Mutating a minibinder against a Burkholderiaceae zinc peptidase

The target is a zinc peptidase from Burkholderiaceae, possibly one domain of a larger protein. Its site for the binder comprises a helical stretch near the N-terminus, the loop that follows, and part of a later helix.

Target sequence: MPKMRAFEALSSYWDGNLPVDSLKIARALKVRVHAKHDLGDALGSFELINGQACICINPKGFERRHRFVIAHELGHFLLRHGDRFVDTSREMTAGHYDVCERQANTFALELLMPRFAVDKSIMKRDITDFNELTNLFGVPEKAMHYRLRKLGWVK

The starting binder is a helical protein of 63 residues: SKKEMKKEIAKFIRRLIKIGTEESLELAAKTKFILENDGGDNEELLKEILKEIREFLKEVEKQ

Modelled complex:
Amino acid sequence: MPKMRAFEALSSYWDGNLPVDSLKIARALKVRVHAKHDLGDALGSFELINGQACICINPKGFERRHRFVIAHELGHFLLRHGDRFVDTSREMTAGHYDVCERQANTFALELLMPRFAVDKSIMKRDITDFNELTNLFGVPEKAMHYRLRKLGWVK
Amino acid sequence: SKKEMKKEIAKFIRRLIKIGTEESLELAAKTKFILENDGGDNEELLKEILKEIREFLKEVEKQ
């Protein structure tokens, strides 16, 4: 279901360019996105307040982290996980036991690094350098490495 | 023409979204990706994706 929801979002709201602009997709879905300085150790949060979906991101970070955090929080929204989530780096790490957090991570990986785009970049454009792929997709290194392993491009 | 193919592709994307299966949604997303990548052989890529869409839709209508 995370994979299907990611394709639904991409087919409806993505402009087709890499990196996938999760902020633009969120706004197209009428999700408000704010930077919030008082998130403490959290990287981001999702809340549904009186029917209004809101994502907050911790501004302490880089664009590629923000892109991933927004995609993760969109996952909670589109997968209908509940009204409130606060996500630290632990929640966004592979191997989390919570089903909702694992599904939100899967959604983010599918949204930001679709198989057809990764496969075409490697096979048709001969982009095989890890740093070049990471820069092309604009995601954190750990996310790109995990995705490449899952798609079978690396061990 | 290239403009006519792009108009036709936009109509097909809407149709693929309406079908709403994982496969049709993936094809719609893939089509957006190909449409926006203007490599030197863009017209040939557009023809290829149109063929793929038409074959998919033909199979769906057999159901």
């Amino acid at each position: 279901m995370p994979k299907m929801r990611a394709f639904e979002a991409l087919s409806s709201y993505w402009d087709g360019n890499l990196p996938v602009d999760s902020l633009k997709i969120a706004r197209a879905l009428k999700v408000r996105v704010h930077a919030k300085h008082d998130l403490g150790d959290a990287l981001g949060s999702f809340e549904l307040i009186n029917g209004q979906a809101c994502i907050c991101i911790n501004p302490k970070g880089f664009e590629r982290r923000h892109r991933f955090v927004i995609a993760h929080e969109l996952g909670h929204f589109l997968l209908r996980h509940g009204d409130r989530f606060v996500d630290t780096s632990r929640e966004m790490t592979a191997g989390h036991y919570d089903v909702c957090e694992r599904q939100a991570n899967t959604f983010a990986l599918e949204l930001l690094m679709p198989r057809f785009a990764v496969d075409k970049s490697i096979m048709k454009r001969d982009i095989t350098d890890f740093n070049e792929l990471t820069n092309l997709f604009g995601v954190p290194e750990k996310a790109m490495h995990y995705r490449l392993r899952k798609l079978g491009w690396v061990k | 023409s290239k403009k006519e193919m792009k108009k036709e592709i936009a109509k097909f994307i809407r149709r693929l979204i309406k079908i709403g299966t994982e496969e049709s949604l993936e094809l719609a997303a893939k089509t957006k990706f190909i449409l926006e990548n203007d490599g030197g052989d863009n017209e040939e890529l557009l023809k290829e994706i149109l063929k793929e869409i038409r074959e998919f839709l033909k199979e769906v209508e057999k159901q």

Nothing here comes from a binding experiment, and every structure and outcome is a prediction. Each design mutates the working design, meaning the best binder so far, and is compared with it.

Q: Binder Lys6, in the first helix, makes no lasting contact with the target. What does K6Q do?

A: Predicted binding is about the same, and the mutation is not kept. Gln6 makes no lasting contact either.

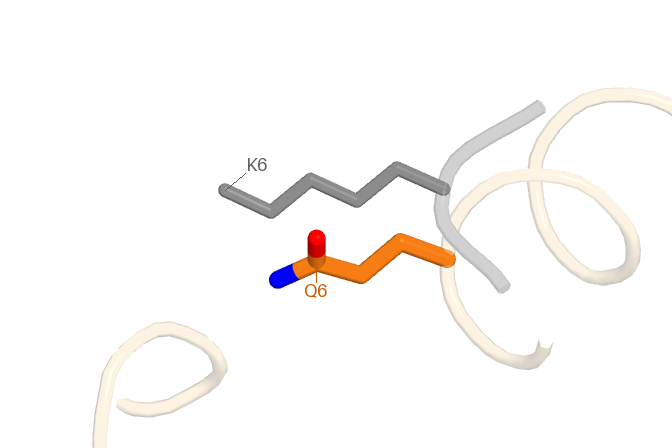
K6Q, with no target residue close enough to draw; close-ups show old side chains in gray, new ones in orange and target residues in blue. Each close-up shows one of several predicted models, with close polar atoms joined by dashes; some don't hold up in repeat predictions, and the text doesn't count them.

Q: Binder Leu25, in the second helix, lies against target Met4, Phe7 and Glu8. How does L25E fare?

A: It is expected to hurt greatly and is dropped. The binder can no longer be placed reliably. A carboxylate is probably costly to bury against methionine and phenylalanine, and target Glu8 may repel it.

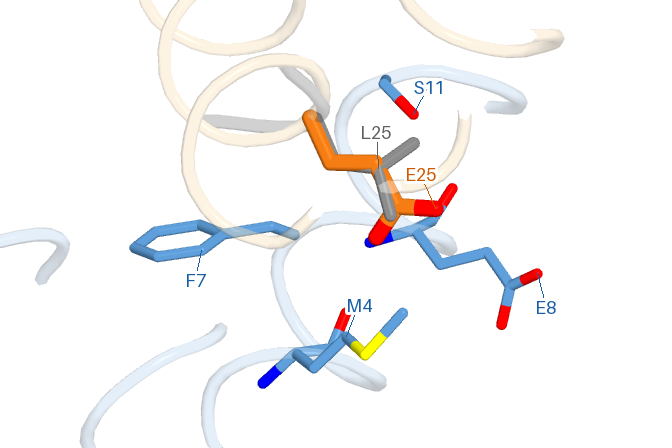
L25E overlaid on the working design's pose, with target Met4, Phe7, Glu8 and Ser11.

Q: Binder Lys30, also in the second helix, rests against target Phe116. What comes of K30R?

A: The calculation has no clear preference, so Lys30 stays. Arginine touches the same ring, and either long side chain seems adequate.

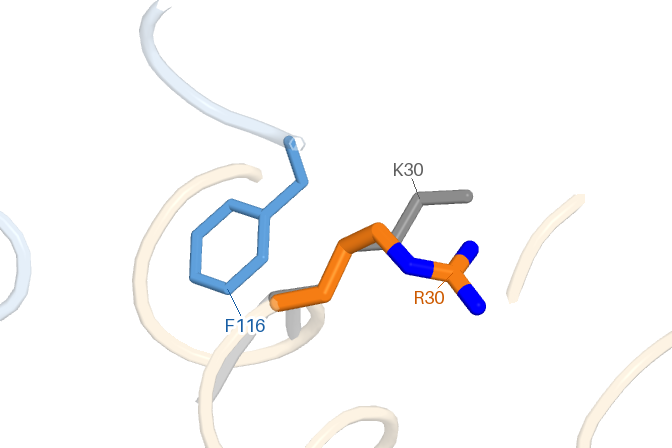
K30R beside target Phe116.

Q: Binder Ile17 reaches from the first helix to target Ser11. What is the effect of I17F?

A: Predicted binding is weaker, and Ile17 remains. Phe17 only grazes target Glu8, Ser11 and Ser12, suggesting that a rigid ring fits this polar surface less snugly than isoleucine.

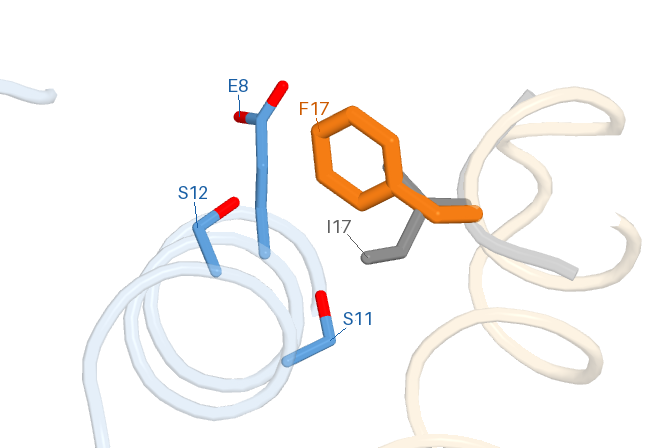
I17F with target Glu8, Ser11 and Ser12.

Q: Binder Lys30 touches target Phe116, while binder Lys32 touches target Ser11 and hydrogen-bonds to the backbone of Ser11 and Trp14. What happens with K30F and K32S together?

A: The pair is strongly disfavored by the calculation and is discarded. No dependable bound arrangement emerges. Serine is probably too short to supply the lysine's hydrogen bonds, but Phe30 could also be responsible.

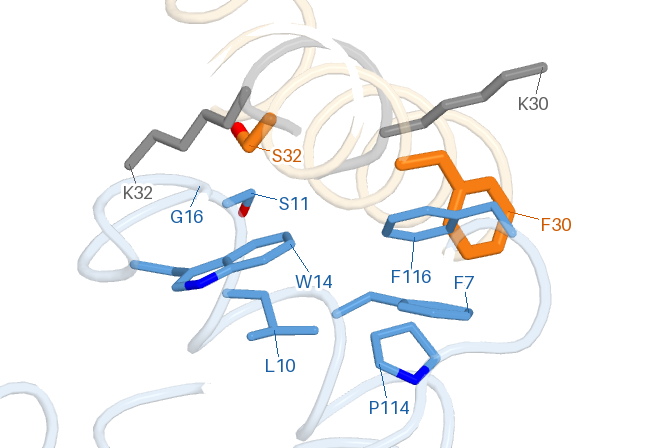
K30F and K32S overlaid on the working design's pose, near target Ser11, Trp14 and Phe116.

Q: Binder Leu25 meets target Met4, Phe7 and Glu8, and binder Lys30 meets target Phe116. How does L25F with K30R compare?

A: This design is superior by the score and becomes the working design. Both new residues keep the same partners, while binder Lys32 loses its packing against target Ser11. Since K30R alone changed little, L25F is the likely source of the gain, perhaps because its ring covers target Met4 and Phe7 more fully.

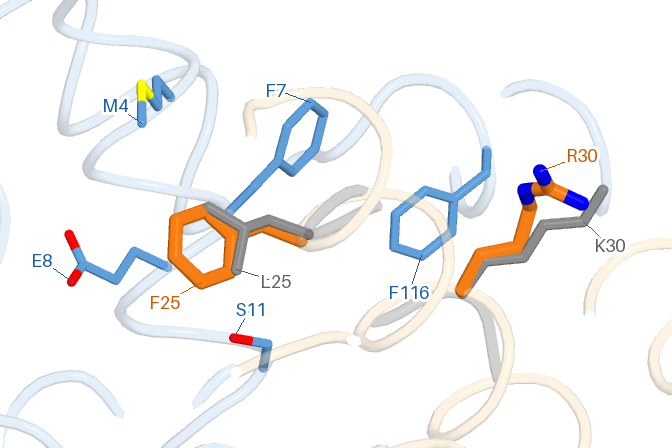
L25F and K30R with target Met4, Phe7, Glu8, Ser11 and Phe116.

Q: Binder Glu36, late in the second helix, lies against Gly16 in the target's loop. What does E36V do?

A: It is expected to enhance affinity and joins the working design. Val36 touches the same glycine. A compact nonpolar group may settle against the exposed backbone more easily than a carboxylate, which must shed water and has target Asp15 nearby.

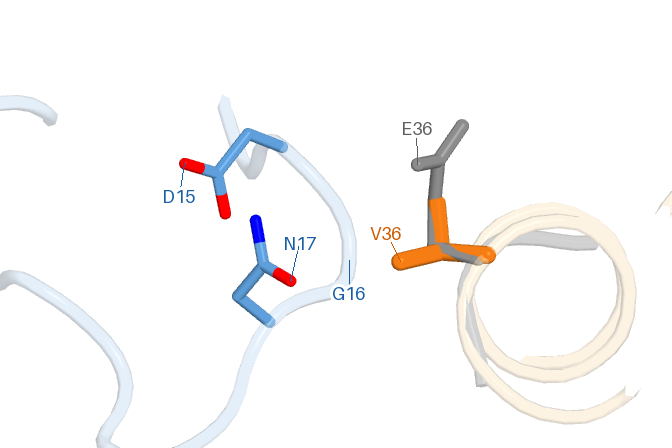
E36V with target Asp15, Gly16 and Asn17.

Q: Binder Ala29, midway along the second helix, contacts target Leu10 and Phe116. What follows from A29L?

A: The design is inferior by the score and is set aside. Leu29 touches target Phe7, Leu10, Ser11 and Trp14, but both it and binder Glu26 lose target Phe116. Binder Phe25 gains target Ser11, and binder Ile34 gains target Phe116. This reshuffling suggests that the extra bulk displaces a closely seated helix.

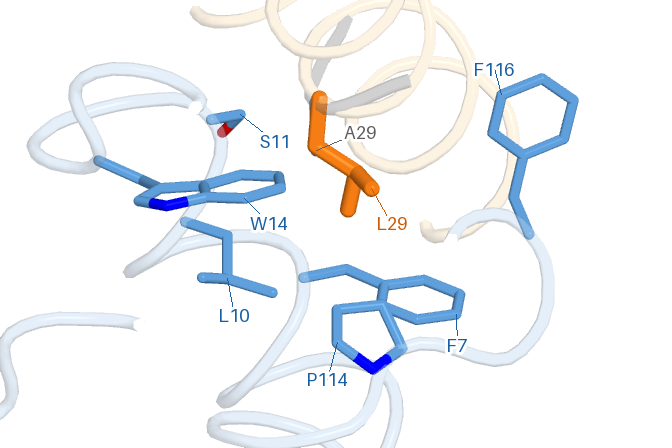
A29L among target Phe7, Leu10, Ser11, Trp14 and Phe116.

Q: Binder Glu26 lies against target Phe7 and Phe116. How does E26Q fare?

A: Predicted binding hardly moves, and Glu26 stays. Glutamine touches both rings too, so the side chain's shape probably matters more than its negative charge.

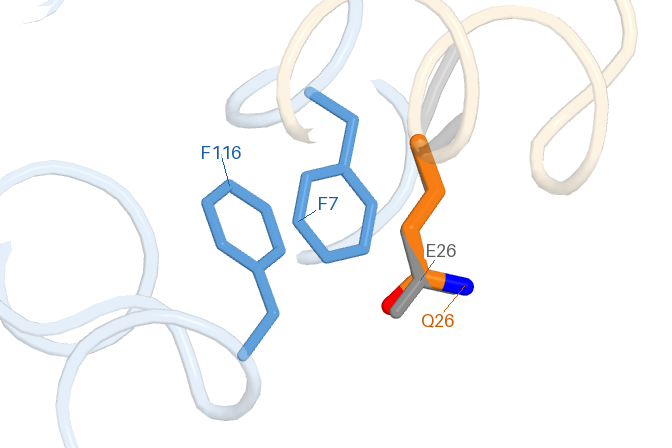
E26Q with target Phe7 and Phe116.

Q: Binder Phe25 covers target Met4, Phe7 and Glu8. What is the result of F25Y?

A: The two are about level by the score, so Phe25 is retained. Tyr25 keeps those contacts and adds a hydrogen bond to target Glu8, which may merely replace bonds to water.

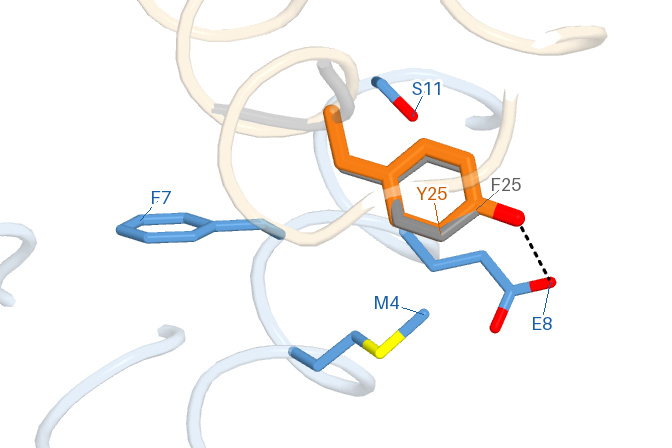
F25Y with target Met4, Phe7, Glu8 and Ser11.

Q: Binder Phe25 sits against target Met4, Phe7 and Glu8, and binder Arg30 against target Phe116. What do F25W and R30K do together?

A: They are expected to leave affinity much as it was, and neither is kept. Trp25 extends to target Ser11, and Lys30 holds the Phe116 contact. Binder Ala29 and Asp38 gain packing against target Trp14 and Lys120, respectively, without evident benefit.

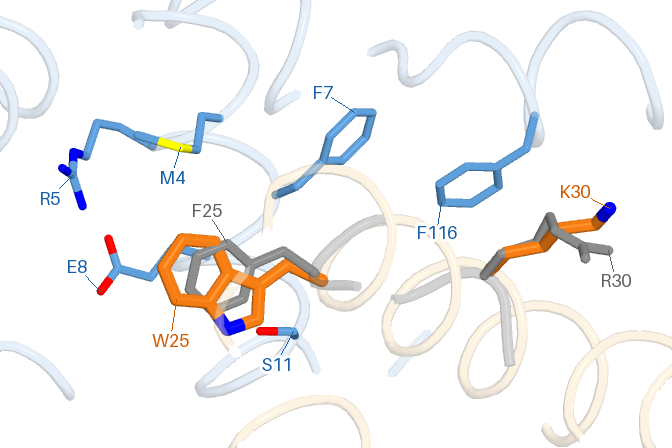
F25W and R30K with target Met4, Phe7, Glu8, Ser11 and Phe116.

Q: Binder Phe25 contacts target Met4, Phe7 and Glu8, whereas binder Lys62, in the third helix, has no regular target partner. What about F25Y with K62E?

A: The calculation treats this as a tie, and the working design stands. Tyr25 again hydrogen-bonds to target Glu8. Glu62 stays out of the interface, which probably explains why reversing its charge adds nothing.

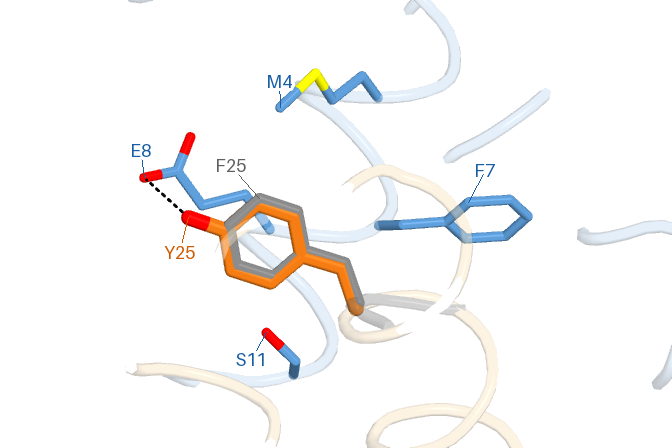
F25Y beside target Met4, Phe7, Glu8 and Ser11.

Q: Binder Ile17 touches target Ser11, and binder Glu26 touches target Phe7 and Phe116. How do I17K and E26K fare together?

A: Predicted binding is far weaker, and both are dropped. The binder's position becomes uncertain. Lys26 may be repelled by nearby target Lys3 and Arg115, or Lys17 may spoil the fit that isoleucine provided; this design cannot separate the two.

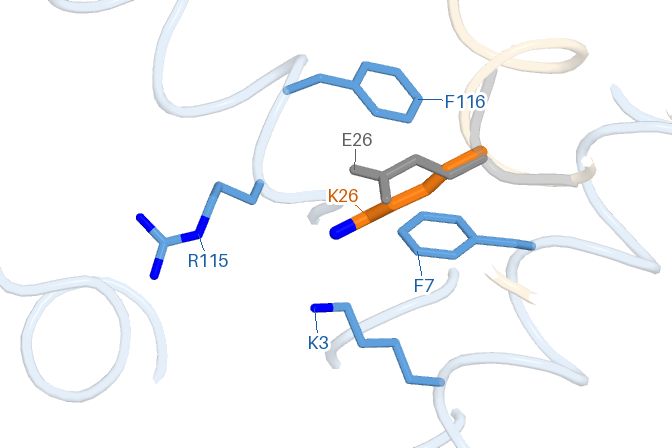
E26K overlaid on the working design's pose, with target Lys3, Phe7, Arg115 and Phe116.

Q: Binder Phe25 lies against target Met4, Phe7 and Glu8, and binder Asn37 hydrogen-bonds to the backbone of target Gly16. What comes of F25Y with N37G?

A: The pair is expected neither to help nor to hurt appreciably, and is not adopted. Tyr25 bonds to target Glu8, and binder Val36 gains target Asn17. Gly37 loses the hydrogen bond, and binder Asp38 loses its salt bridge to target Lys120. As F25Y alone was neutral, these polar links seem dispensable.

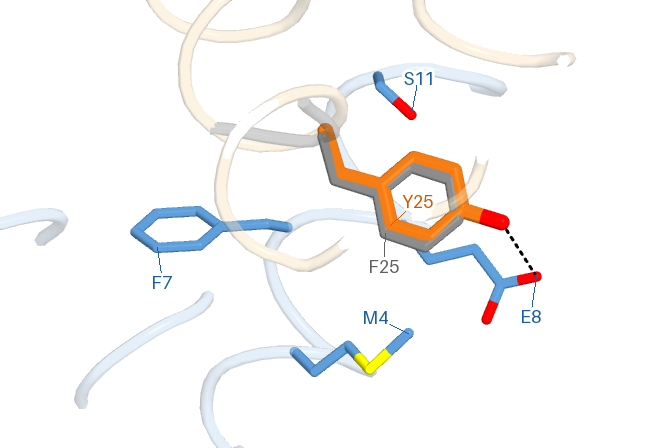
F25Y near target Met4, Phe7, Glu8 and Ser11.

Q: Binder Phe25 meets target Met4, Phe7 and Glu8, while binder Phe33 nestles among target Trp14, Leu18, Phe116, Ala117 and Lys120. What happens with F25H and F33L?

A: They are expected to reduce affinity sharply and are discarded. His25 keeps the old partners and also touches and hydrogen-bonds to target Ser11. Leu33 no longer reaches target Lys120. Leucine may underfill this hydrophobic hollow, or histidine may be too polar for its patch, and either or both could account for the loss.

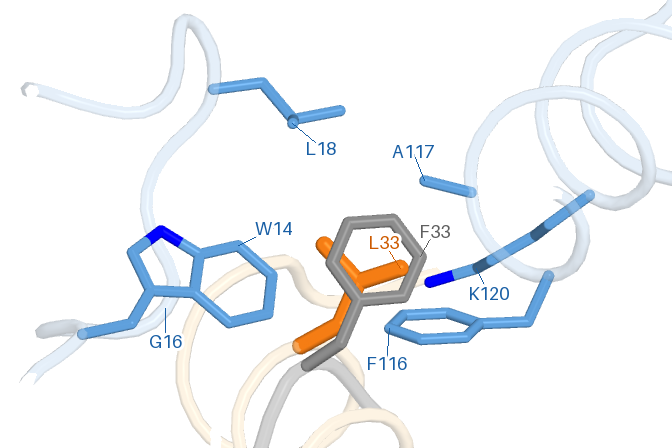
F33L with target Trp14, Leu18, Phe116, Ala117 and Lys120.

Q: Binder Ala29 faces target Leu10 and Phe116. What does A29H do?

A: It is far inferior by the score, so Ala29 stays. His29 touches target Phe7, Leu10 and Trp14, and Phe116 is again lost to both this position and binder Glu26. Binder Glu22 forms a salt bridge with target Lys3 but loses Met4, and binder Phe25 gains packing and a backbone hydrogen bond with target Ser11. As with leucine, bulk probably shifts the helix, and burying a polar ring may add to the cost.

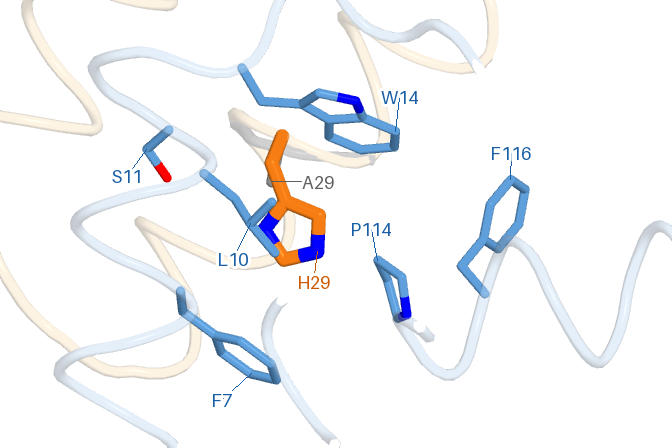
A29H among target Phe7, Leu10, Trp14 and Phe116.

Q: Binder Asp38, at the end of the second helix, forms a salt bridge with target Lys120. How does D38E compare?

A: Predicted binding is essentially unchanged, and Asp38 remains. Glu38 keeps the bridge and also leans against the lysine, so either length appears to serve.

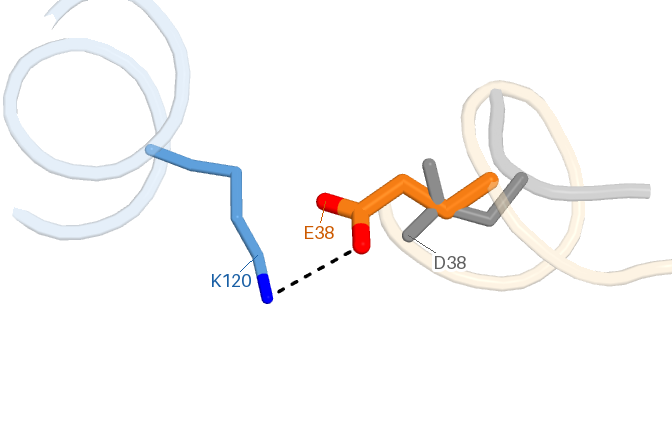
D38E with target Lys120.

Q: Binder Phe25 rests against target Met4, Phe7 and Glu8. What does F25W do on its own?

A: The calculation finds little difference, and Phe25 is kept. Trp25 adds target Ser11 to the same contacts, suggesting that phenylalanine already covers the useful surface.

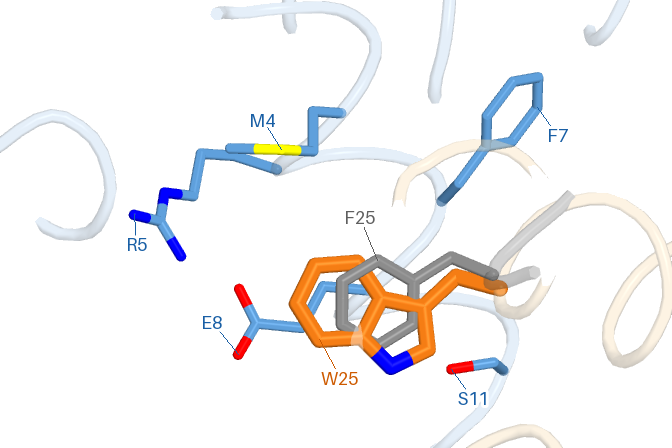
F25W with target Met4, Phe7, Glu8 and Ser11.

The best design overall carries L25F, K30R and E36V. It is far superior to the starting binder by the score, and its interface is modelled with confidence.

Final sequence: SKKEMKKEIAKFIRRLIKIGTEESFELAARTKFILVNDGGDNEELLKEILKEIREFLKEVEKQ

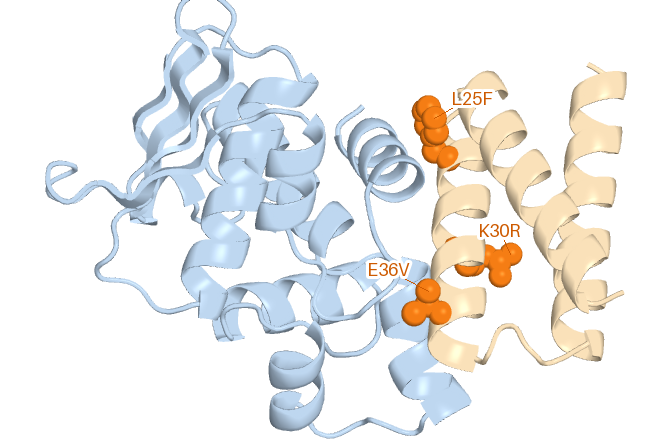
The final complex, with the target in pale blue, the binder in pale orange and side chains that differ from the start as orange spheres.

For this target, the predictions favor a binder whose second helix carries most of the interface. Position 25 does best with an aromatic residue against target Met4 and Phe7, with Phe, Tyr and Trp about equal. Position 29 prefers a small alanine beside target Leu10 and Phe116, and position 36 prefers valine to glutamate against target Gly16. Position 26 accepts Glu or Gln, position 30 Lys or Arg, and position 38 Asp or Glu. In the first helix, isoleucine suits position 17.

Binder Phe33, in the hollow by target Trp14 and Leu18, and binder Lys32, bonded to the target backbone, look worth preserving, although each was replaced only alongside another mutation. The predictions argue against glutamate at 25, bulk at 29, phenylalanine at 17, and lysines at 17 and 26 together. Added contacts or hydrogen bonds do not by themselves make predicted binding stronger.